# Side-chain replacements in a nanobody against kinesin light chain

The target was kinesin light chain from an unclassified Pseudogymnoascus, possibly a single domain of the protein.

Target sequence: MANLAATWSQQGRYNKAEQLELQVLDLQKSVLGEKHPDTILAMANLAATYFVQQRYNEAEKLGVDVLSLYQEVLGDKHPDTISAREILMATYKKLGRYDEAKKLESQS

Starting nanobody, numbered sequentially along the chain: EVQLVESGGGVVQPGGSLRLSCVASRIDVDDFWMAWYRQTPGNQRDWLATILGPETTIYADSVKGRFTVSRDNAKNTVYLQMNSLRPEDTALYYCRDDRNGYWGQGTLVTVSS

Co-folded model of the target and the binder:
Amino acid sequence: MANLAATWSQQGRYNKAEQLELQVLDLQKSVLGEKHPDTILAMANLAATYFVQQRYNEAEKLGVDVLSLYQEVLGDKHPDTISAREILMATYKKLGRYDEAKKLESQS
Amino acid sequence: EVQLVESGGGVVQPGGSLRLSCVASRIDVDDFWMAWYRQTPGNQRDWLATILGPETTIYADSVKGRFTVSRDNAKNTVYLQMNSLRPEDTALYYCRDDRNGYWGQGTLVTVSS
């Protein structure tokens, strides 16, 4: 019973994080634009939240866009681009798409 | 203002172990994604590991099996346990709040015989 209650508390924190991240993303798009590094970071944080929630299809969909934008705006060597690639690789592995994870690794 | 403070760096011999700490203020470590990076002179910062959740951590291949990331939510602290250290692990080590983009100032680890 205690483990189940702790699990629900953890899920509540991730739902709270998603709600905050959606609000931050909406504001940053309006103020900074879709290609601003802070806007892309908000998208990356949302993708990571989906990953932790085991919503891997949603994490993958957003993670592809995040990586493409970071590569364009910040370049392949930036820490945010590296982090986005690693999370997307982990997402592909969770989805059983190992060939796609390997392709990302070879592009770094 | 969010602050991340690394500590625990020092000089160790090859094969030794060291535990780094990253204390966060004004944010909860369980509400954001914490990561460790390192930088050697003349090189870019290399990613090492990211905690995404209570049971979700990803590691770079170069440190997998030697380094372990953990956290203590009561102390608002993330740790990097480094085992089987090698001279090429000599670097300035940073924690980063990957969710919000904040960096610590770094702690130096020197591995020398």

All structures and binding outcomes here are predictions drawn from modelled interfaces, and none was measured.

## Round 1: I58H

The replacement I58H, in the binder's CDR2, was predicted to be helpful and became the running best. Isoleucine had rested against target E86 and I87. Histidine hydrogen-bonded to target E86 and E105 and lay against M89, so a polar ring probably suited this acidic patch better than a hydrocarbon did. The pose shifted too, and binder R99 lost its salt bridge to target E21.

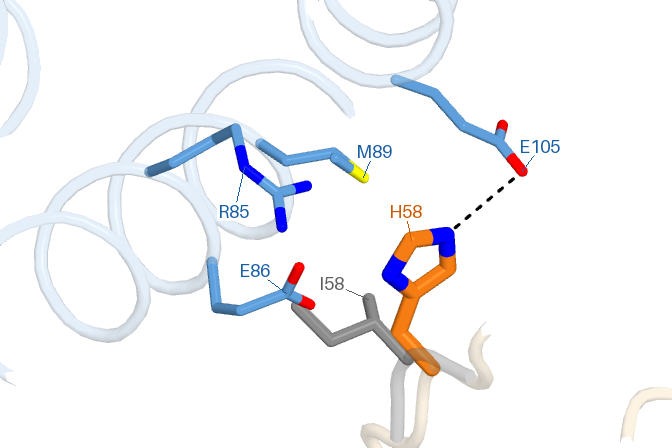
I58H with the old binder laid onto the new pose, showing the old side chain in gray, the new in orange, and target R85, E86, M89 and E105 in blue. The close-ups each come from a single predicted structure, whose polar contacts are dashed; the description keeps to bonds found in a majority of the models.

## Round 2: F32Y

In CDR1, F32Y was predicted to be harmless but no improvement, so the running best stood. Neither ring held a steady contact with the target, leaving the added hydroxyl without an evident partner. Binder H58 let go of target E105 at little apparent cost.

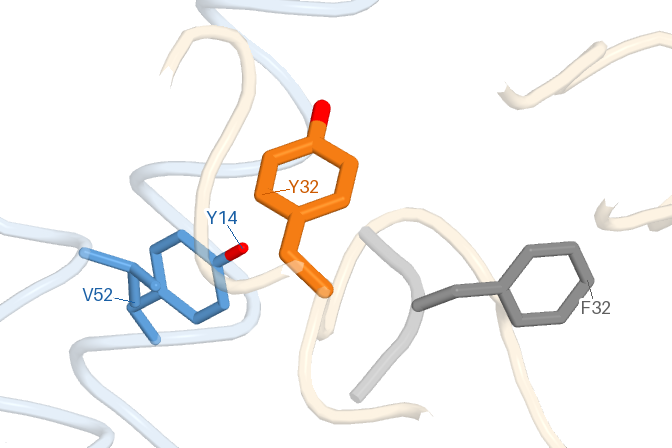
F32Y beside target Y14 and V52.

## Round 3: D31L, L52I and R96W

Together, D31L, L52I and R96W, one in each CDR, were expected to hurt badly. Binder D31 had no steady partner, but L52 had leaned on target F51 and I87, and binder R96 had formed a salt bridge with target D80. The variant could not be placed reliably. Losing that bridge was a plausible cause, though the three effects could not be separated.

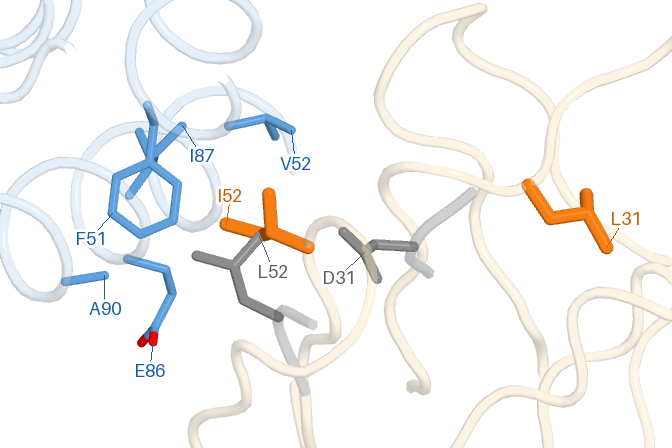
L52I and D31L, with target F51, V52, E86, I87 and A90.

## Round 4: D98H

The CDR3 replacement D98H was predicted to be harmful. Aspartate had sat against target S83, and histidine reached P79 as well. However, the pose shifted and binder H58 lost its hydrogen bonds to target E86 and E105. New contacts elsewhere, including a hydrogen bond from binder W47 to target E86, apparently did not compensate.

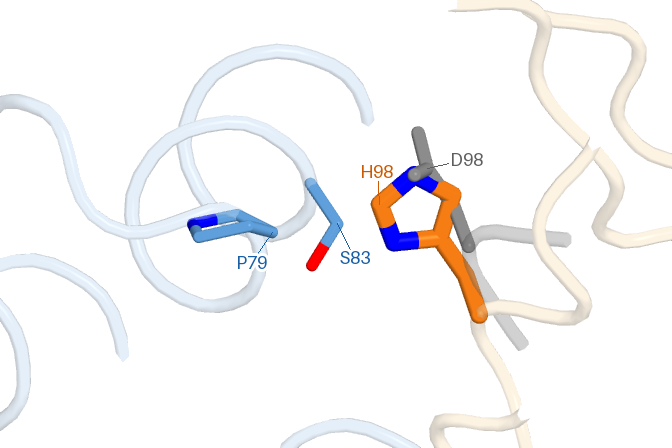
D98H near target P79 and S83.

## Round 5: D98P

At the same position, D98P was expected to hurt severely. Where aspartate had met target S83, there was now no dependable pose to inspect. Proline removes both the charge and the backbone NH, and it may have constrained CDR3 unfavorably.

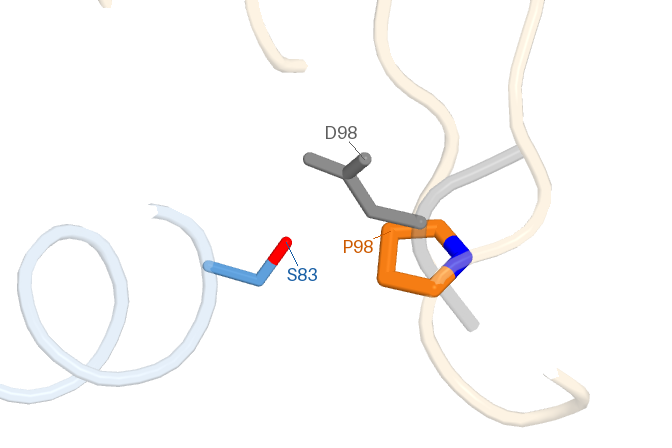
D98P next to target S83.

## Round 6: W33Y

W33Y, in CDR1, was predicted to be harmful. Tyrosine touched target A48 and I87 just as tryptophan had, so the local contacts did not explain the result. Its hydroxyl may have been unwelcome on this nonpolar patch. Among other rearrangements, binder H58 lost its packing against target E86.

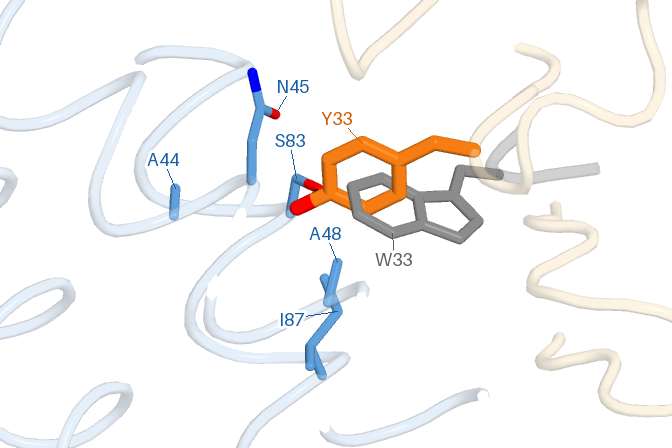
W33Y among target A44, N45, A48, S83 and I87.

## Round 7: R99I

The prediction for R99I, in CDR3, was that it would be very harmful. Arginine had only grazed target L41 and N45, yet the variant had no trustworthy pose. Such light contacts did not account for the loss, although the arginine's charge or reach may have mattered.

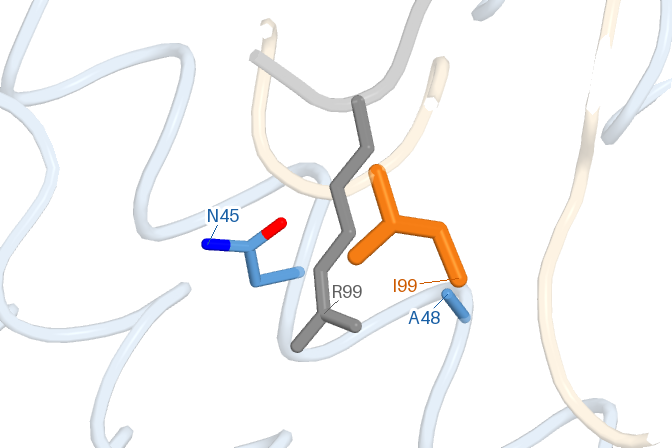
R99I with target N45 and A48.

## Round 8: L52R

In CDR2, L52R was expected to hurt greatly. Leucine had nestled against target F51 and I87, and with arginine no convincing complex emerged. A long, charged side chain was presumably a poor match for that hydrophobic surface.

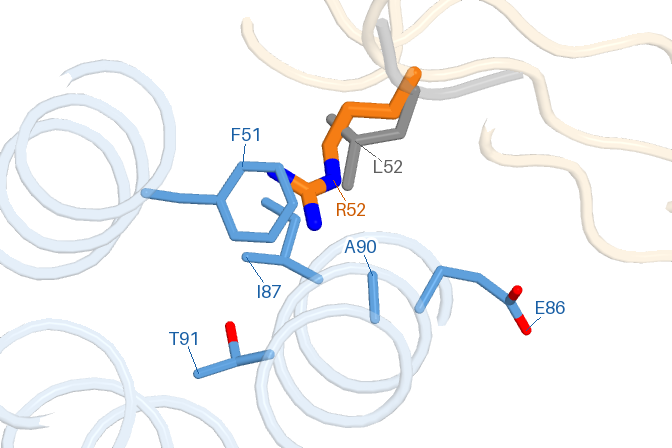
L52R laid onto the earlier design's pose, with target F51, E86, I87, A90 and T91.

## Round 9: W33F

W33F, in CDR1, was expected to help and joined I58H in the running best. Phenylalanine kept tryptophan's contacts with target A48 and I87 and added V52, while binder R99 regained its salt bridge to target E21. Since tyrosine had hurt and differs only by a hydroxyl, the site seemed to prefer a compact, wholly nonpolar ring.

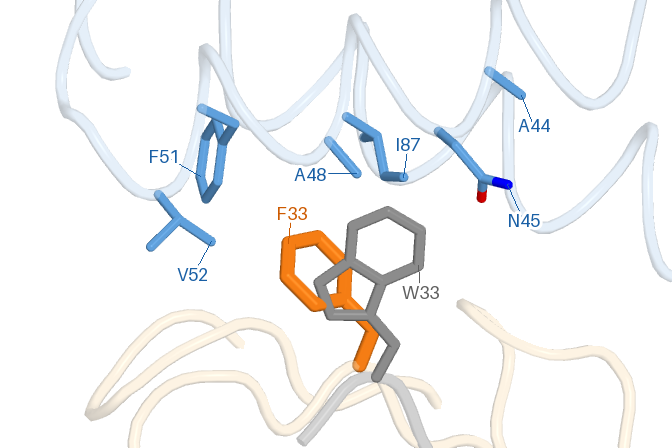
W33F among target A44, N45, A48, F51, V52 and I87.

## Round 10: R96Q

The CDR3 replacement R96Q was predicted to be highly harmful. Arginine had lain against target P79 and paired with D80, whereas the variant found no reliable placement. Glutamine is polar but shorter and neutral, which pointed to the salt bridge as an anchor.

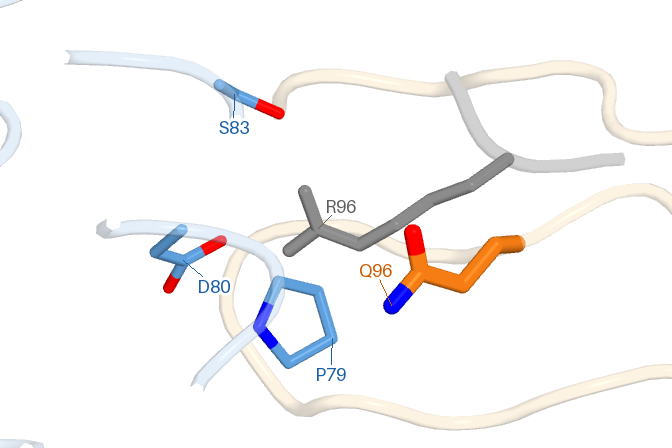
R96Q beside target P79, D80 and S83.

## Round 11: F32Y

Tried with binder F33 now next door, F32Y was again predicted to be harmless, with no real gain, and was not kept. As before, neither phenylalanine nor tyrosine engaged the target steadily.

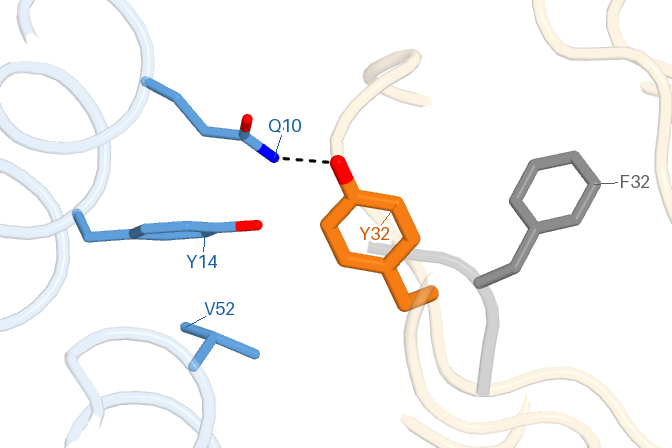
F32Y with target Q10, Y14 and V52.

## Round 12: D28I, V29I and T57I

The combination of D28I and V29I in CDR1 with T57I in CDR2 was predicted to be helpful, and all three entered the running best. Binder D28 had brushed target R13, but none of the new isoleucines made a lasting contact. Instead, binder F32 settled onto target F51 and V52, and binder L52 reached target E86. The benefit may therefore have come indirectly, through loop shape, and no single replacement could be credited.

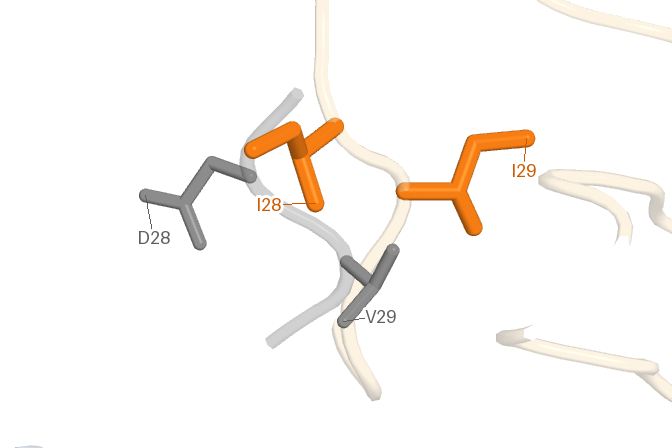
V29I and D28I, with the old binder laid onto the new pose and no target residue near enough to draw.

## Round 13: L52A

L52A, in CDR2, was expected to hurt considerably. Leucine had fitted against target E86, I87 and A90, while alanine only skimmed F51, E86 and A90. Binder F32 also came away from target F51. Taken with L52R, this suggested that the position needed both bulk and hydrophobic character.

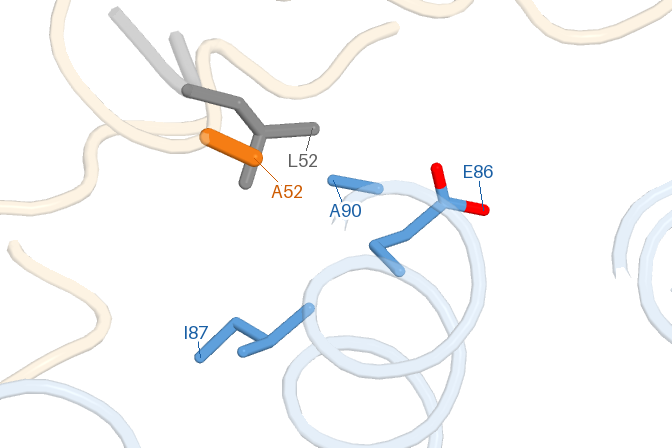
L52A facing target E86, I87 and A90.

## Round 14: F33L, T56S and R96S

Made together across the three CDRs, F33L, T56S and R96S were predicted to be severely harmful. Binder F33 had covered target A48, F51, V52 and I87, binder T56 had just reached target K94, and binder R96 had held target D80. No credible pose remained. Given R96Q, losing the arginine might have been enough, but this round did not isolate it.

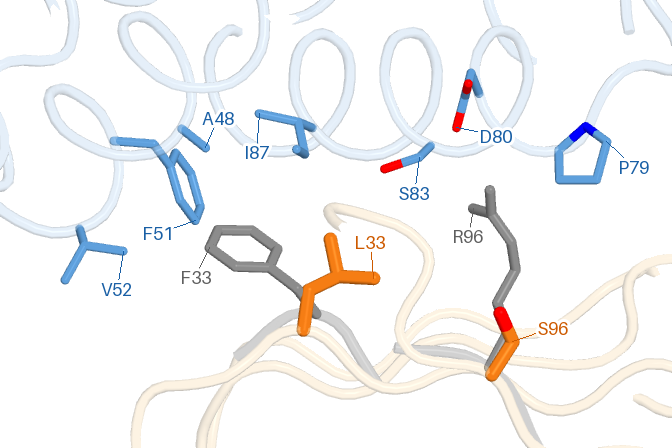
F33L and R96S laid onto the earlier design's pose, with target A48, F51, V52, P79, D80, S83 and I87.

## Round 15: D98P

On the updated running best, D98P was once more expected to hurt badly. This time a shifted pose could be examined, in which aspartate's contact with target S83 gave way to glancing touches on L41, N45 and S83. Binder F32 and F33 both lost target F51, suggesting that a change in CDR3 could unseat CDR1.

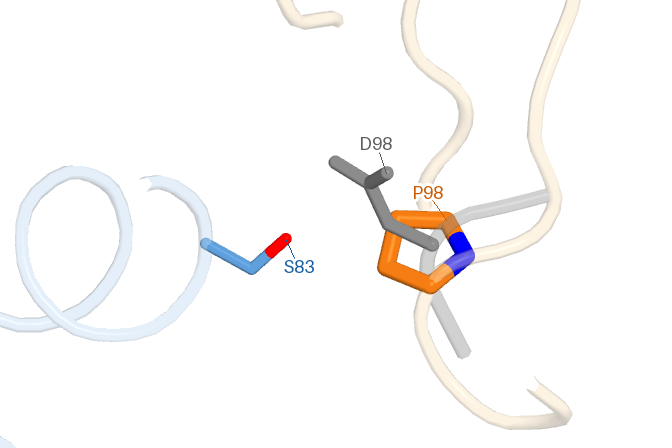
D98P alongside target S83.

## Round 16: D98I

D98I was predicted to be harmful. Isoleucine preserved the contact with target S83, but binder F32 lost target F51 and V52, and binder F33 also lost target F51. As with histidine, a larger side chain here seemed to cost contacts elsewhere.

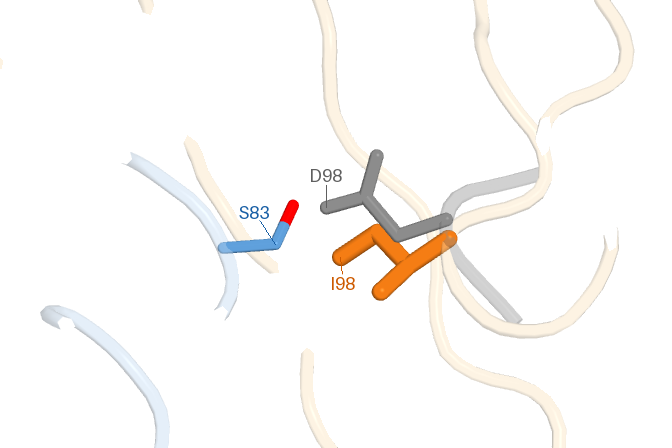
D98I beside target S83.

## Round 17: R96T

Also in CDR3, R96T was expected to hurt a great deal. Arginine had engaged target P79 and D80, and the variant's position on the target was left uncertain. Short, neutral threonine cannot form the salt bridge, which fitted the reading of R96Q.

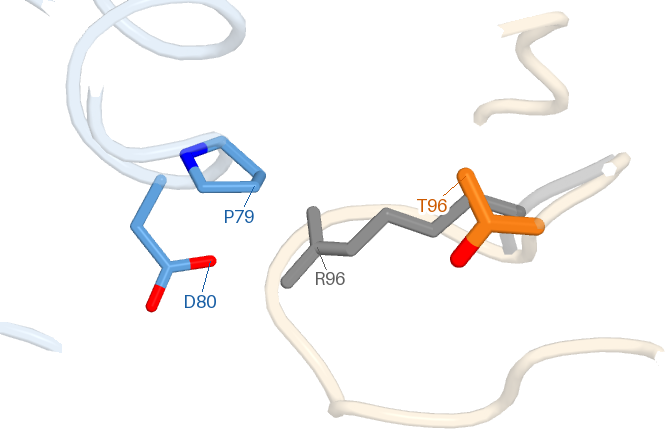
R96T laid onto the earlier design's pose, with target P79 and D80.

## Round 18: H58W, D98N and R99L

Combining H58W in CDR2 with D98N and R99L in CDR3 was predicted to be very harmful. Tryptophan lay against target E86 and A90 without histidine's hydrogen bonds to E86 and K93. Asparagine gained a hydrogen bond to target S83. Leucine contacted target N45 but gave up arginine's salt bridge to E21 and hydrogen bond to T49. The pose shifted and the CDR1 rings left target F51. The lost polar links probably contributed, though blame could not be apportioned.

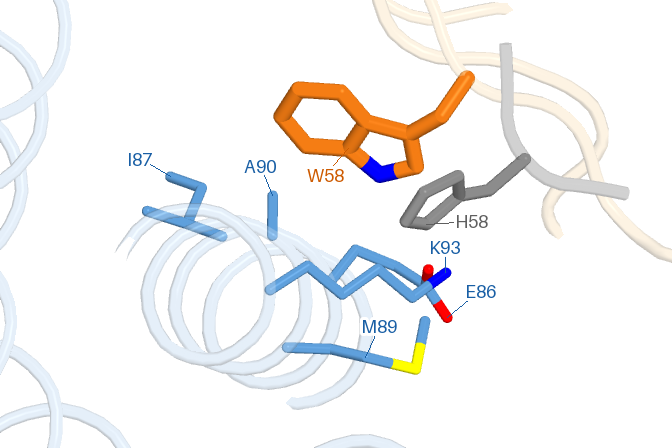
H58W among target E86, I87, M89, A90 and K93.

## The final design

The best design overall came from round 12 and carried D28I, V29I, W33F, T57I and I58H. It was predicted to bind far better than the starting nanobody, with a confidently modelled interface.

Final sequence: EVQLVESGGGVVQPGGSLRLSCVASRIIIDDFFMAWYRQTPGNQRDWLATILGPETIHYADSVKGRFTVSRDNAKNTVYLQMNSLRPEDTALYYCRDDRNGYWGQGTLVTVSS

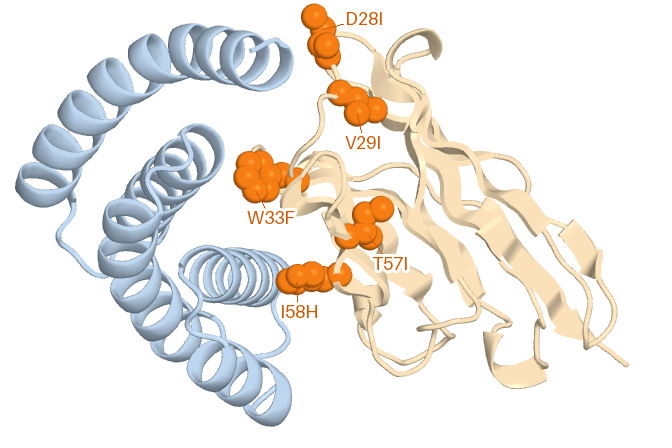
The whole final complex, with the target pale blue, the binder pale orange and the side chains that differ from the start as orange spheres.

## What this target wants from a binder

The predictions favored nonpolar cover for the helical patch at target A48, F51, V52 and I87. Phenylalanine served best at binder position 33, joined by F32, with leucine at binder position 52 covering target I87 and A90.

Around that patch, they favored polar partners. Binder R96 paired with target D80, binder R99 with target E21 and T49, and binder H58 with target E86 and K93. Aspartate at binder position 98, against target S83, outperformed each single replacement tried. In the binder's framework, Y37 and W103 rested on target P79, and binder W47 on target I82 and E86, though these positions were never varied.

The predictions argued against removing either CDR3 arginine, shrinking or charging binder position 52, placing tyrosine at 33, or putting a bulkier residue or, especially, proline at 98.